A tryptophan in a strand of TrbC, a pilin assembly protein of the type-F conjugative transfer system from Herbaspirillum, marked the site where a 76-residue minibinder was modelled.

Target: MKKILSLISLTLATHIAPNAEAQTSLYEGFRDPNANTVRAFIFVSTKLPDATLIALARDSRRAGVGLVLNGYVNNGPRGLEDTKSRVADINRACCGEGVANWQINPLLFQRYKINAVPAFVIAKGSGDKPNDYSKISGEMSLGNALKFFAQESAIPEIKKKSAEVYYRTFSDPR

Starting binder: DYTNIKIMPPTEDDLIELEASYLDKNGDVKEAIATYDKKTGEFTLSGSDEVSIPKATAESEGKILFFLITLEKNDN

Here is the predicted structure of the unmutated complex.
């Protein structure tokens, strides 16, 4: 009984399989206002090792994904300015001429129930319904997270977009 | 109040749409869209009638754009 539903899912996926030119960016600004967009977030803390943050920021920029912080680097009166400086240092180290996208947004941590970082979320539309997002946490590369979503997400749109971005960004022969 | 901070690269777009999160009356996380007009320096809010934008700033430092967006619940 448990795998009959899998065949139905495969049939649906083959009828609407995305082509390589499908919308590839998981980020256009911080949000594409179209209701059918798929968006991705990397949840991090500035207390992660520099090498980890630099790698995630570099990959996030290549894939068009944003990084999310829960708050400032400290609770002092310069918390915001110290956070800006920390992010600027990471951007300089990861990205050469480019700039990764960051936000400070504790409400996104709340929405997706993020209790360990790094964590990776891909959401469709507003992402506020239980069946509208996929989440994985643990120390891994963005490429590996996308590969896991492409293989394991129960949400067809997320499987397709994850595979597309992974193929174009991390396994593209060019 | 709900403060959202966005840090992003420069863009050629004259209008920058920024998603800002708040809590609705049920404690659920929702978004409104704060649109920054680079020519006027003004923010406008759309996508919600539950909040207003009493304070928002945009600044640049080198190639990095910083947005601070504060949303406040409307009075009934």
């Amino acid at each position: 009984m448990k795998k009959i539903l899998s065949l139905i899912s495969l049939t649906l996926a083959t009828h609407i399989a995305p082509n390589a030119e499908a919308q590839t960016s998981l980020y256009e600004g911080f949000r594409d206002p179209n209701a059918n967009t798929v968006r991705a977030f990397i949840f991090v803390s500035t207390k992660l090792p520099d090498a980890t943050l630099i790698a995630l920021a570099r990959d996030s920029r290549r894939a068009g994904v944003g990084l999310v912080l829960n708050g400032y680097v400290n609770n002092g009166p310069r918390g915001l300015e110290d956070t800006k400086s920390r992010v600027a240092d990471i951007n300089r180290a990861c990205c050469g001429e480019g700039v990764a996208n960051w936000q400070i947004n504790p409400l996104l941590f709340q929405r997706y129930k993020i209790n360990a970082v790094p964590a990776f979320v891909i959401a469709k539309g507003s992402g506020d319904k239980p069946n509208d997002y996929s989440k994985i946490s643990g120390e891994m590369s963005l490429g590996n997270a996308l590969k896991f979503f492409a293989q394991e997400s129960a949400i067809p749109e997320i499987k397709k977009k994850s595979a597309e971005v992974y193929y174009r960004t991390f396994s593209d022969p060019r | 109040d709900y403060t959202n901070i966005k840090i992003m690269p420069p863009t050629e777009d004259d209008l920058i749409e920024l998603e800002a999160s708040y809590l609705d009356k049920n404690g659920d996380v929702k978004e409104a869209i704060a649109t920054y007009d680079k020519k006027t320096g003004e923010f406008t809010l759309s996508g919600s009638d539950e909040v207003s934008i009493p304070k928002a700033t945009a600044e640049s430092e080198g190639k990095i754009l910083f947005f601070l967006i504060t949303l406040e619940k409307n009075d009934n």

The binder's first strand paired, backbone to backbone, with that tryptophan, target Trp102, and with nearby Ile104. Other binder strands met the target helices bearing Lys84 and Leu107. All structures and binding changes here came from a computational model judging predicted interfaces, not from measurement. Each step edited the incumbent, the best design so far. Edited residues belong to the binder, and their contact partners to the target.

## Step 1: Val29Met, Ile64Lys

Val29, in strand 3, lay against Leu107, Gln110 and Arg111, while Ile64, in strand 6, touched Val99. The variant was a poorer predicted binder and was dropped. In a shifted pose, Met29 traded Gln110 for Leu108, Lys64 still met Val99, and binder Ile7 lost its packing against Trp102. Either longer side chain may have displaced the binder.

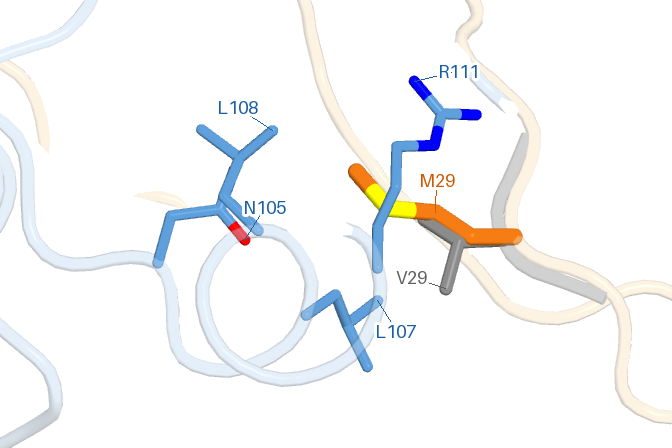
Val29Met near target Leu107, Leu108 and Arg111, with the old side chain gray, the new orange and target residues blue. Here and below, any dashes link polar atoms that lie close in one sampled model; the description keeps to bonds found in a majority of the models.

## Step 2: Pro9Ser, Val29Glu, Ile33Val

Loop residue Pro9 rested on Val99, Val29 lay against the Leu107 helix, and Ile33 grazed Arg31. By the model, this variant was far less likely to bind. No reliable pose emerged, so contacts could not explain the loss, though a loosened loop or a charge beside Leu107 was plausible.

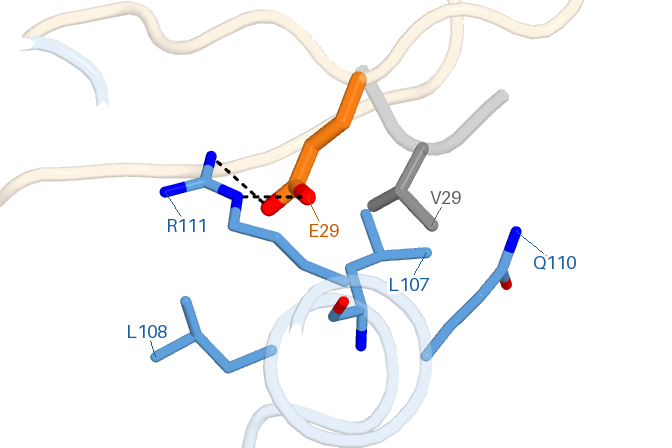
Val29Glu beside target Leu107, Gln110 and Arg111.

## Step 3: Tyr2His, Pro9Lys, Lys63Arg

Tyr2, in strand 1, brushed Leu107, Pro9 touched Val99, and loop residue Lys63 formed a salt bridge with Glu97. The combination underperformed badly in silico, leaving the starting design as incumbent. It could not be placed confidently. Losing the rigid proline was again a suspect, although not an isolated one.

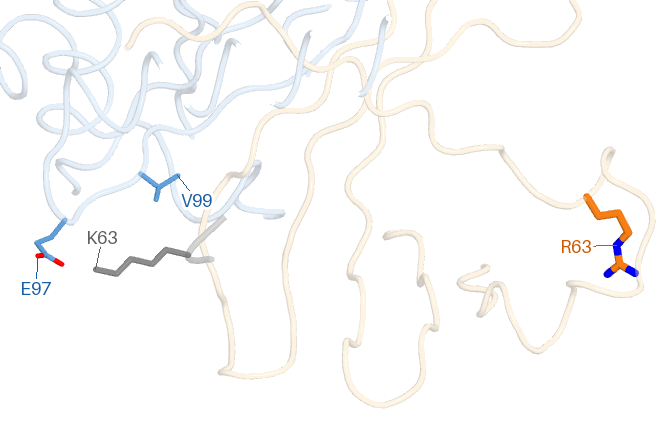
Lys63Arg, overlaid on the earlier pose, near target Glu97 and Val99.

## Step 4: Lys6Phe, Ile7Met, Ala20Leu

In strand 1, Lys6 hydrogen-bonded to Gln103 and Ile7 nestled against Val87 and Trp102; Ala20 had no steady partner. These edits were computed to be favorable, and all were carried forward. Phe6 lay on Gln103 without the hydrogen bond, Met7 kept the strand pairing while also reaching Lys84 and Ile104, and Leu20 made no lasting contact. Binder Tyr2 settled onto Leu107. Flexible methionine may have better filled the space between target strand and helix, but the credit could not be divided.

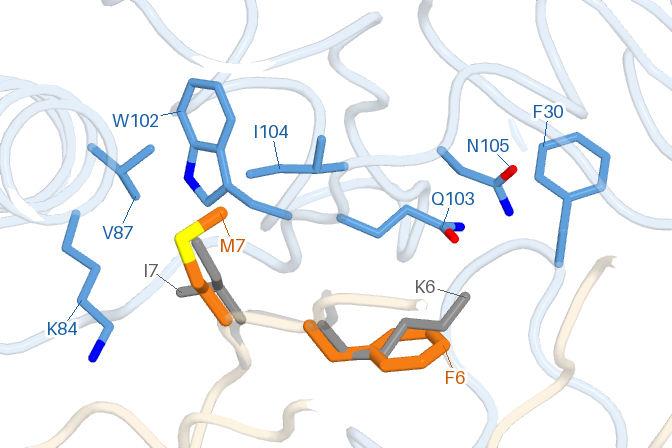
Ile7Met and Lys6Phe among target Lys84, Val87, Trp102, Gln103 and Ile104.

## Step 5: Ser21Asp, Val29Ile

Ser21, in strand 2, hydrogen-bonded to Asn105 and, like Val29, touched Leu107. The pair proved far inferior by the score and was discarded. The binder shifted, with Asp21 keeping its bond and adding Leu108, while Ile29 left Leu107. Pressing a carboxylate against leucines was probably costly, because charged groups resist losing their water.

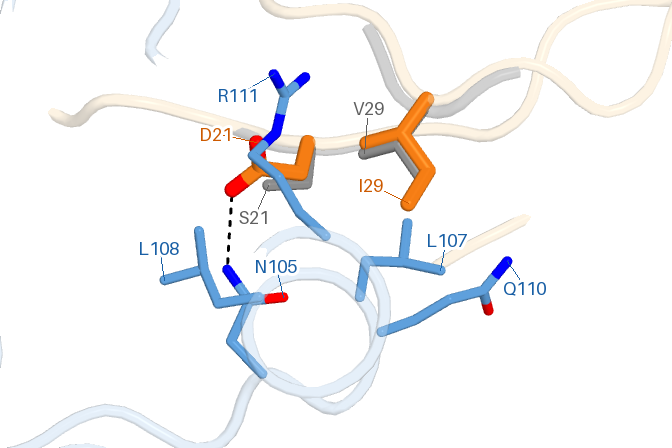
Ser21Asp and Val29Ile near target Asn105, Leu107, Leu108 and Arg111.

## Step 6: Thr3Ser, Ile5Asn, Phe66Gln

Thr3 had no steady contact, Ile5 sat among Tyr72, Leu80 and Ile104, and Phe66, in strand 6, leaned on Lys84. The result was a much poorer predicted binder, and the incumbent stayed. Ser3 grazed Ile104 and Gln66 hydrogen-bonded to Lys84. Asn5 kept the backbone pairing but lost Tyr72 and Leu80, suggesting that a polar amide could not serve this hydrophobic patch.

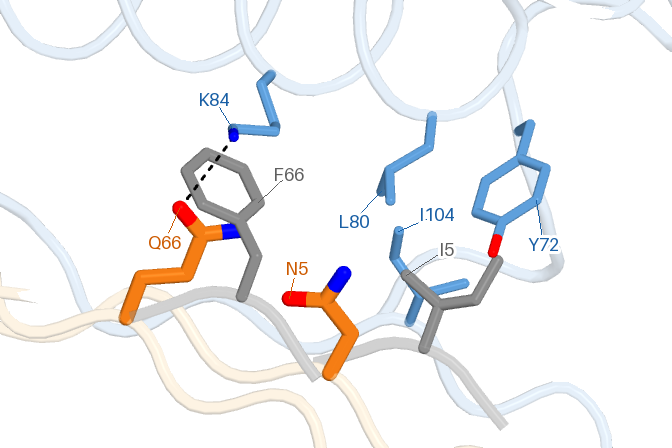
Ile5Asn and Phe66Gln with target Tyr72, Leu80, Lys84 and Ile104.

## Step 7: Tyr2Met, Glu59Ala

Tyr2 lay on Leu107, and Glu59, in strand 5, made a salt bridge with Lys84. The variant ran about level in silico and was not kept. Both contacts vanished, while binder Asn4 bonded to target Asn105 and binder Lys63 to target Glu97. Either those gains compensated or the lost contacts mattered little.

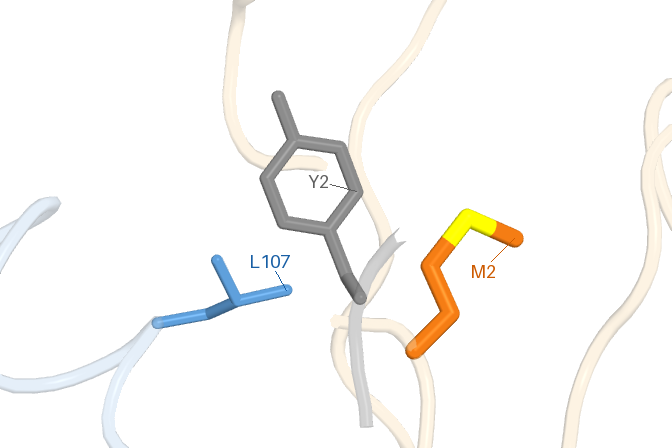
Tyr2Met beside target Leu107.

## Step 8: Pro9Val, Glu19Asp, Lys30Trp

Pro9 touched Val99 and Asn101, Glu19 in strand 2 formed a salt bridge with Arg39, and Lys30 skimmed Arg111. The set was computed to be strongly unfavorable and was rejected. No trustworthy pose remained to explain why. Even hydrophobic valine may have lacked proline's backbone constraint, though the other edits could also have been responsible.

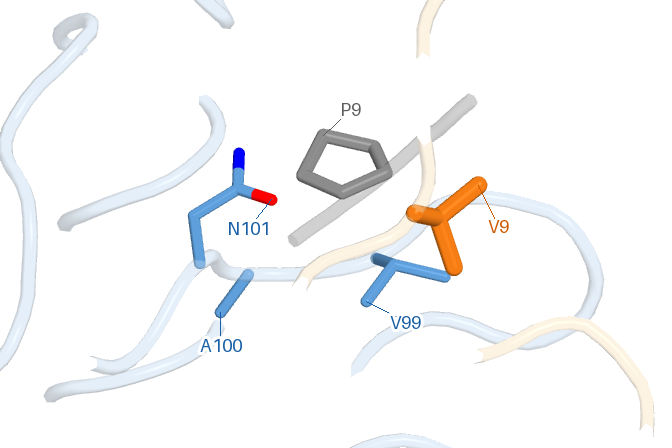
Pro9Val near target Val99, Ala100 and Asn101.

## Step 9: Met7Phe, Ser21Met, Lys63Asp

Met7 contacted Lys84, Val87, Trp102 and Ile104, Ser21 bonded to Asn105, and Lys63 only grazed Glu97 and Val99. This design underperformed the incumbent in silico. Phe7 and Asp63 kept their predecessors' partners, while Met21 gained Leu108 but lacked the Asn105 bond, and binder Ile5 lost target Leu80. The missing bond or the extra bulk may have hurt.

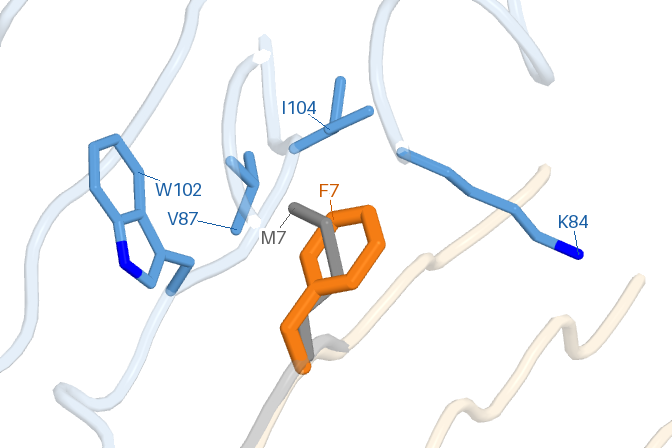
Met7Phe among target Lys84, Val87, Trp102 and Ile104.

## Step 10: Lys63His, Ile64Phe, Phe66Glu

Lys63 lightly met Glu97 and Val99, Ile64 rested on Val99, and Phe66 on Lys84. By the model, binding was about as likely as before, so the incumbent remained. The pose moved, but these contacts persisted and Glu66 added a salt bridge to Lys84. Lysine, with its hydrocarbon stem and charged tip, could apparently accept either a ring or an acid.

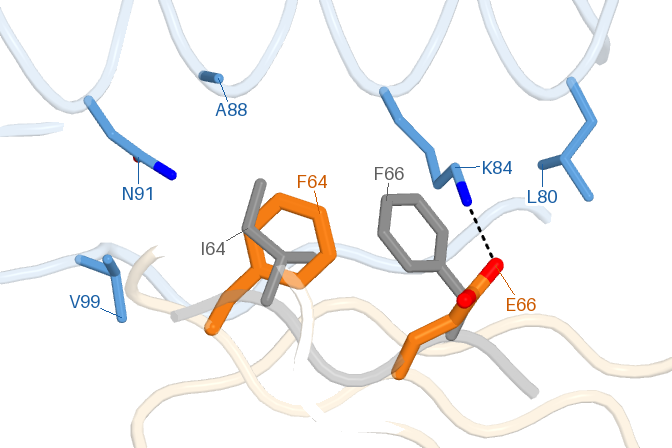
Ile64Phe and Phe66Glu near target Leu80, Lys84, Ala88 and Val99.

## Step 11: Ile5Ala, Phe6Tyr, Val29Ile

Ile5 covered Tyr72, Leu80 and Ile104, Phe6 lay on Gln103, and Val29 met the Leu107 helix. Far inferior by the score, the variant was set aside. Tyr6 gained a hydrogen bond to Gln103 and Ile29 retained valine's partners, but Ala5 fell short of Tyr72 and Leu80. This echoed step 6 and pointed to lost hydrophobic packing, although Val29Ile, shared with step 5, could not be cleared.

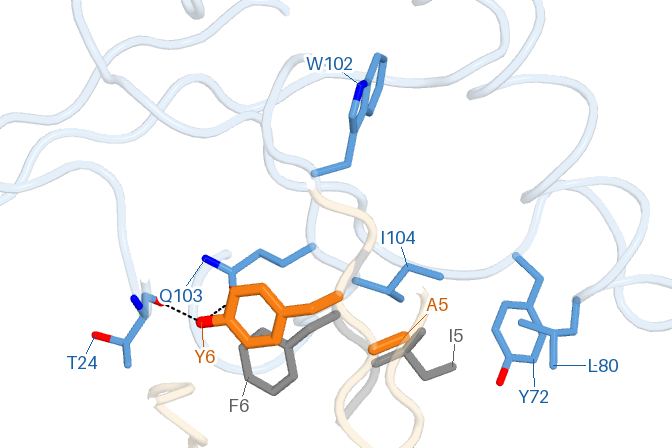
Ile5Ala and Phe6Tyr with target Tyr72, Leu80, Gln103 and Ile104.

## Step 12: Met7Asn, Lys63Ala

Met7 bridged the Trp102 strand and the Lys84 helix, while Lys63 skimmed Glu97 and Val99. The model judged the variant much less likely to bind, and it was dropped. In an altered pose, Asn7 kept its backbone bond but lost Lys84 and Ile104, and Ala63 had no steady partner. A short, polar side chain probably suited position 7 poorly.

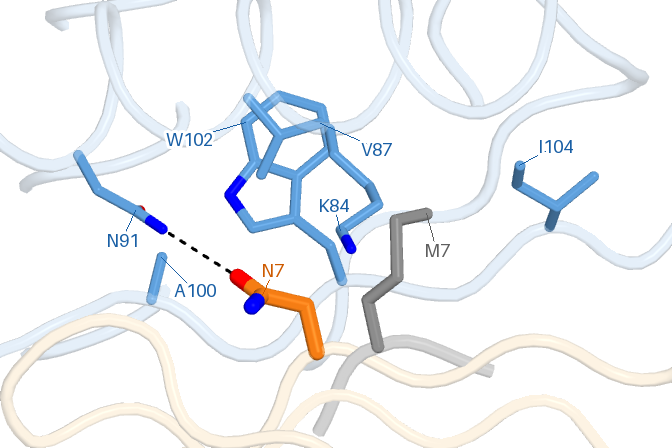
Met7Asn among target Lys84, Val87, Trp102 and Ile104.

## Step 13: Tyr2Trp, Lys63Asn

Tyr2 rested on Leu107, and Lys63 made only glancing contact with Glu97 and Val99. This pair outperformed in silico and entered the incumbent. The pose shifted, Trp2 stayed on Leu107, and Asn63 hydrogen-bonded to the Glu97 backbone while pressing against Val99. The broader ring, the compact amide's fit to the target loop, or both may have helped.

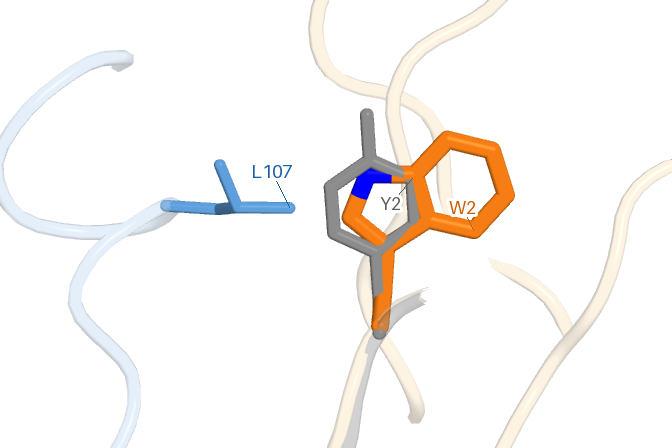
Tyr2Trp beside target Leu107, with the old binder overlaid on the new pose.

## Step 14: Asp13Leu, Leu23Asp

Loop residue Asp13 brushed Gln23, and Leu23, in strand 2, touched Leu107. The edits were computed to be roughly neutral and were not retained. As the binder moved, Leu13 spread over target Glu21, Ala22 and Gln23, and Asp23 stayed on Leu107, which binder Trp2 left. Gains and losses may have cancelled.

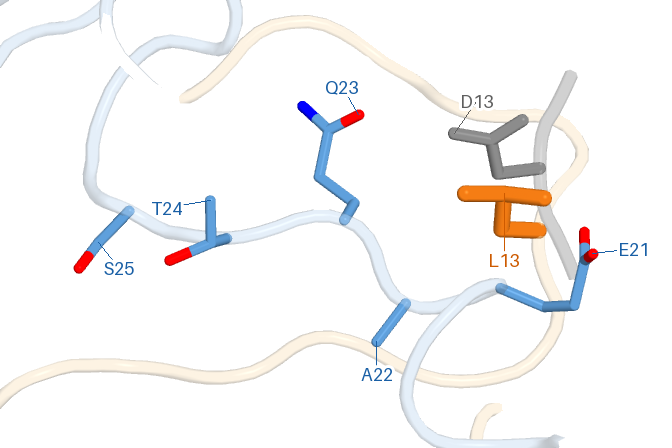
Asp13Leu near target Glu21, Ala22 and Gln23.

## Step 15: Lys25Asp, Thr57Ser, Glu61Asp

Neither Lys25, in a loop, nor Thr57, in strand 5, had a steady partner, and Glu61 just reached Lys84. The variant was a comparable predicted binder, leaving the incumbent in place. None of the new residues held a contact, and a shift took binder Ile64 off target Ala88 and Val99. The edited positions were probably too peripheral to matter much.

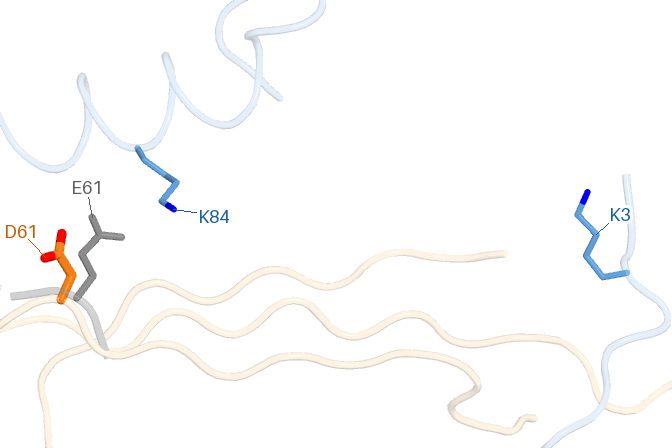
Glu61Asp with target Lys3 and Lys84.

## What the predictions favored

The best design overall came from step 13 and carried Tyr2Trp, Lys6Phe, Ile7Met, Ala20Leu and Lys63Asn. It was a better predicted binder than the start, with a confidently modelled interface.

Final binder: DWTNIFMMPPTEDDLIELELSYLDKNGDVKEAIATYDKKTGEFTLSGSDEVSIPKATAESEGNILFFLITLEKNDN

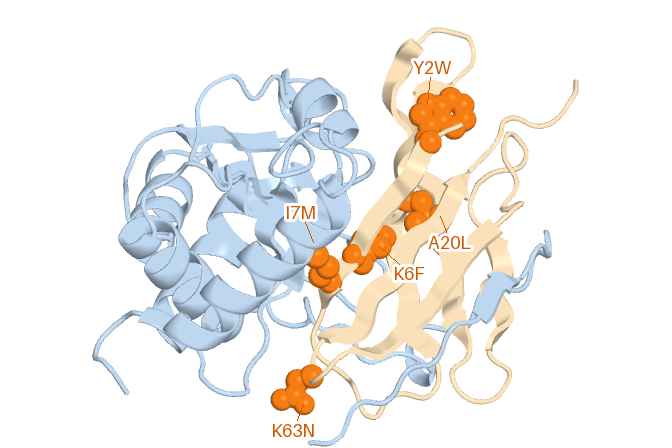
The final complex, with the target pale blue, the binder pale orange and side chains differing from the start as orange spheres.

The predictions favored a binder strand paired with target Trp102 and Ile104 and bearing substantial hydrophobic side chains: isoleucine at position 5, facing Tyr72 and Ile104, and methionine at 7, reaching Lys84 and Val87. Variants with alanine or asparagine at 5, or asparagine at 7, fared far worse despite intact backbone bonds.

Around this core, the preferred binder kept Pro9 against target Val99, a small, uncharged Ser21 bonded to target Asn105, and Val29 on the target's Leu107 helix. Aromatic residues at binder positions 2 and 6 and asparagine at 63 accompanied the gains. Binder glutamates met target Arg31, Arg39, Arg111 and Lys84, though the last of these bridges appeared dispensable.

The predictions argued against replacing Pro9, since every such variant lacked a reliable pose, and against the substitutions tried at 21 and 29. Added hydrogen bonds or peripheral contacts did not guarantee improvement. Because edits always came in groups, each of these preferences remained an inference.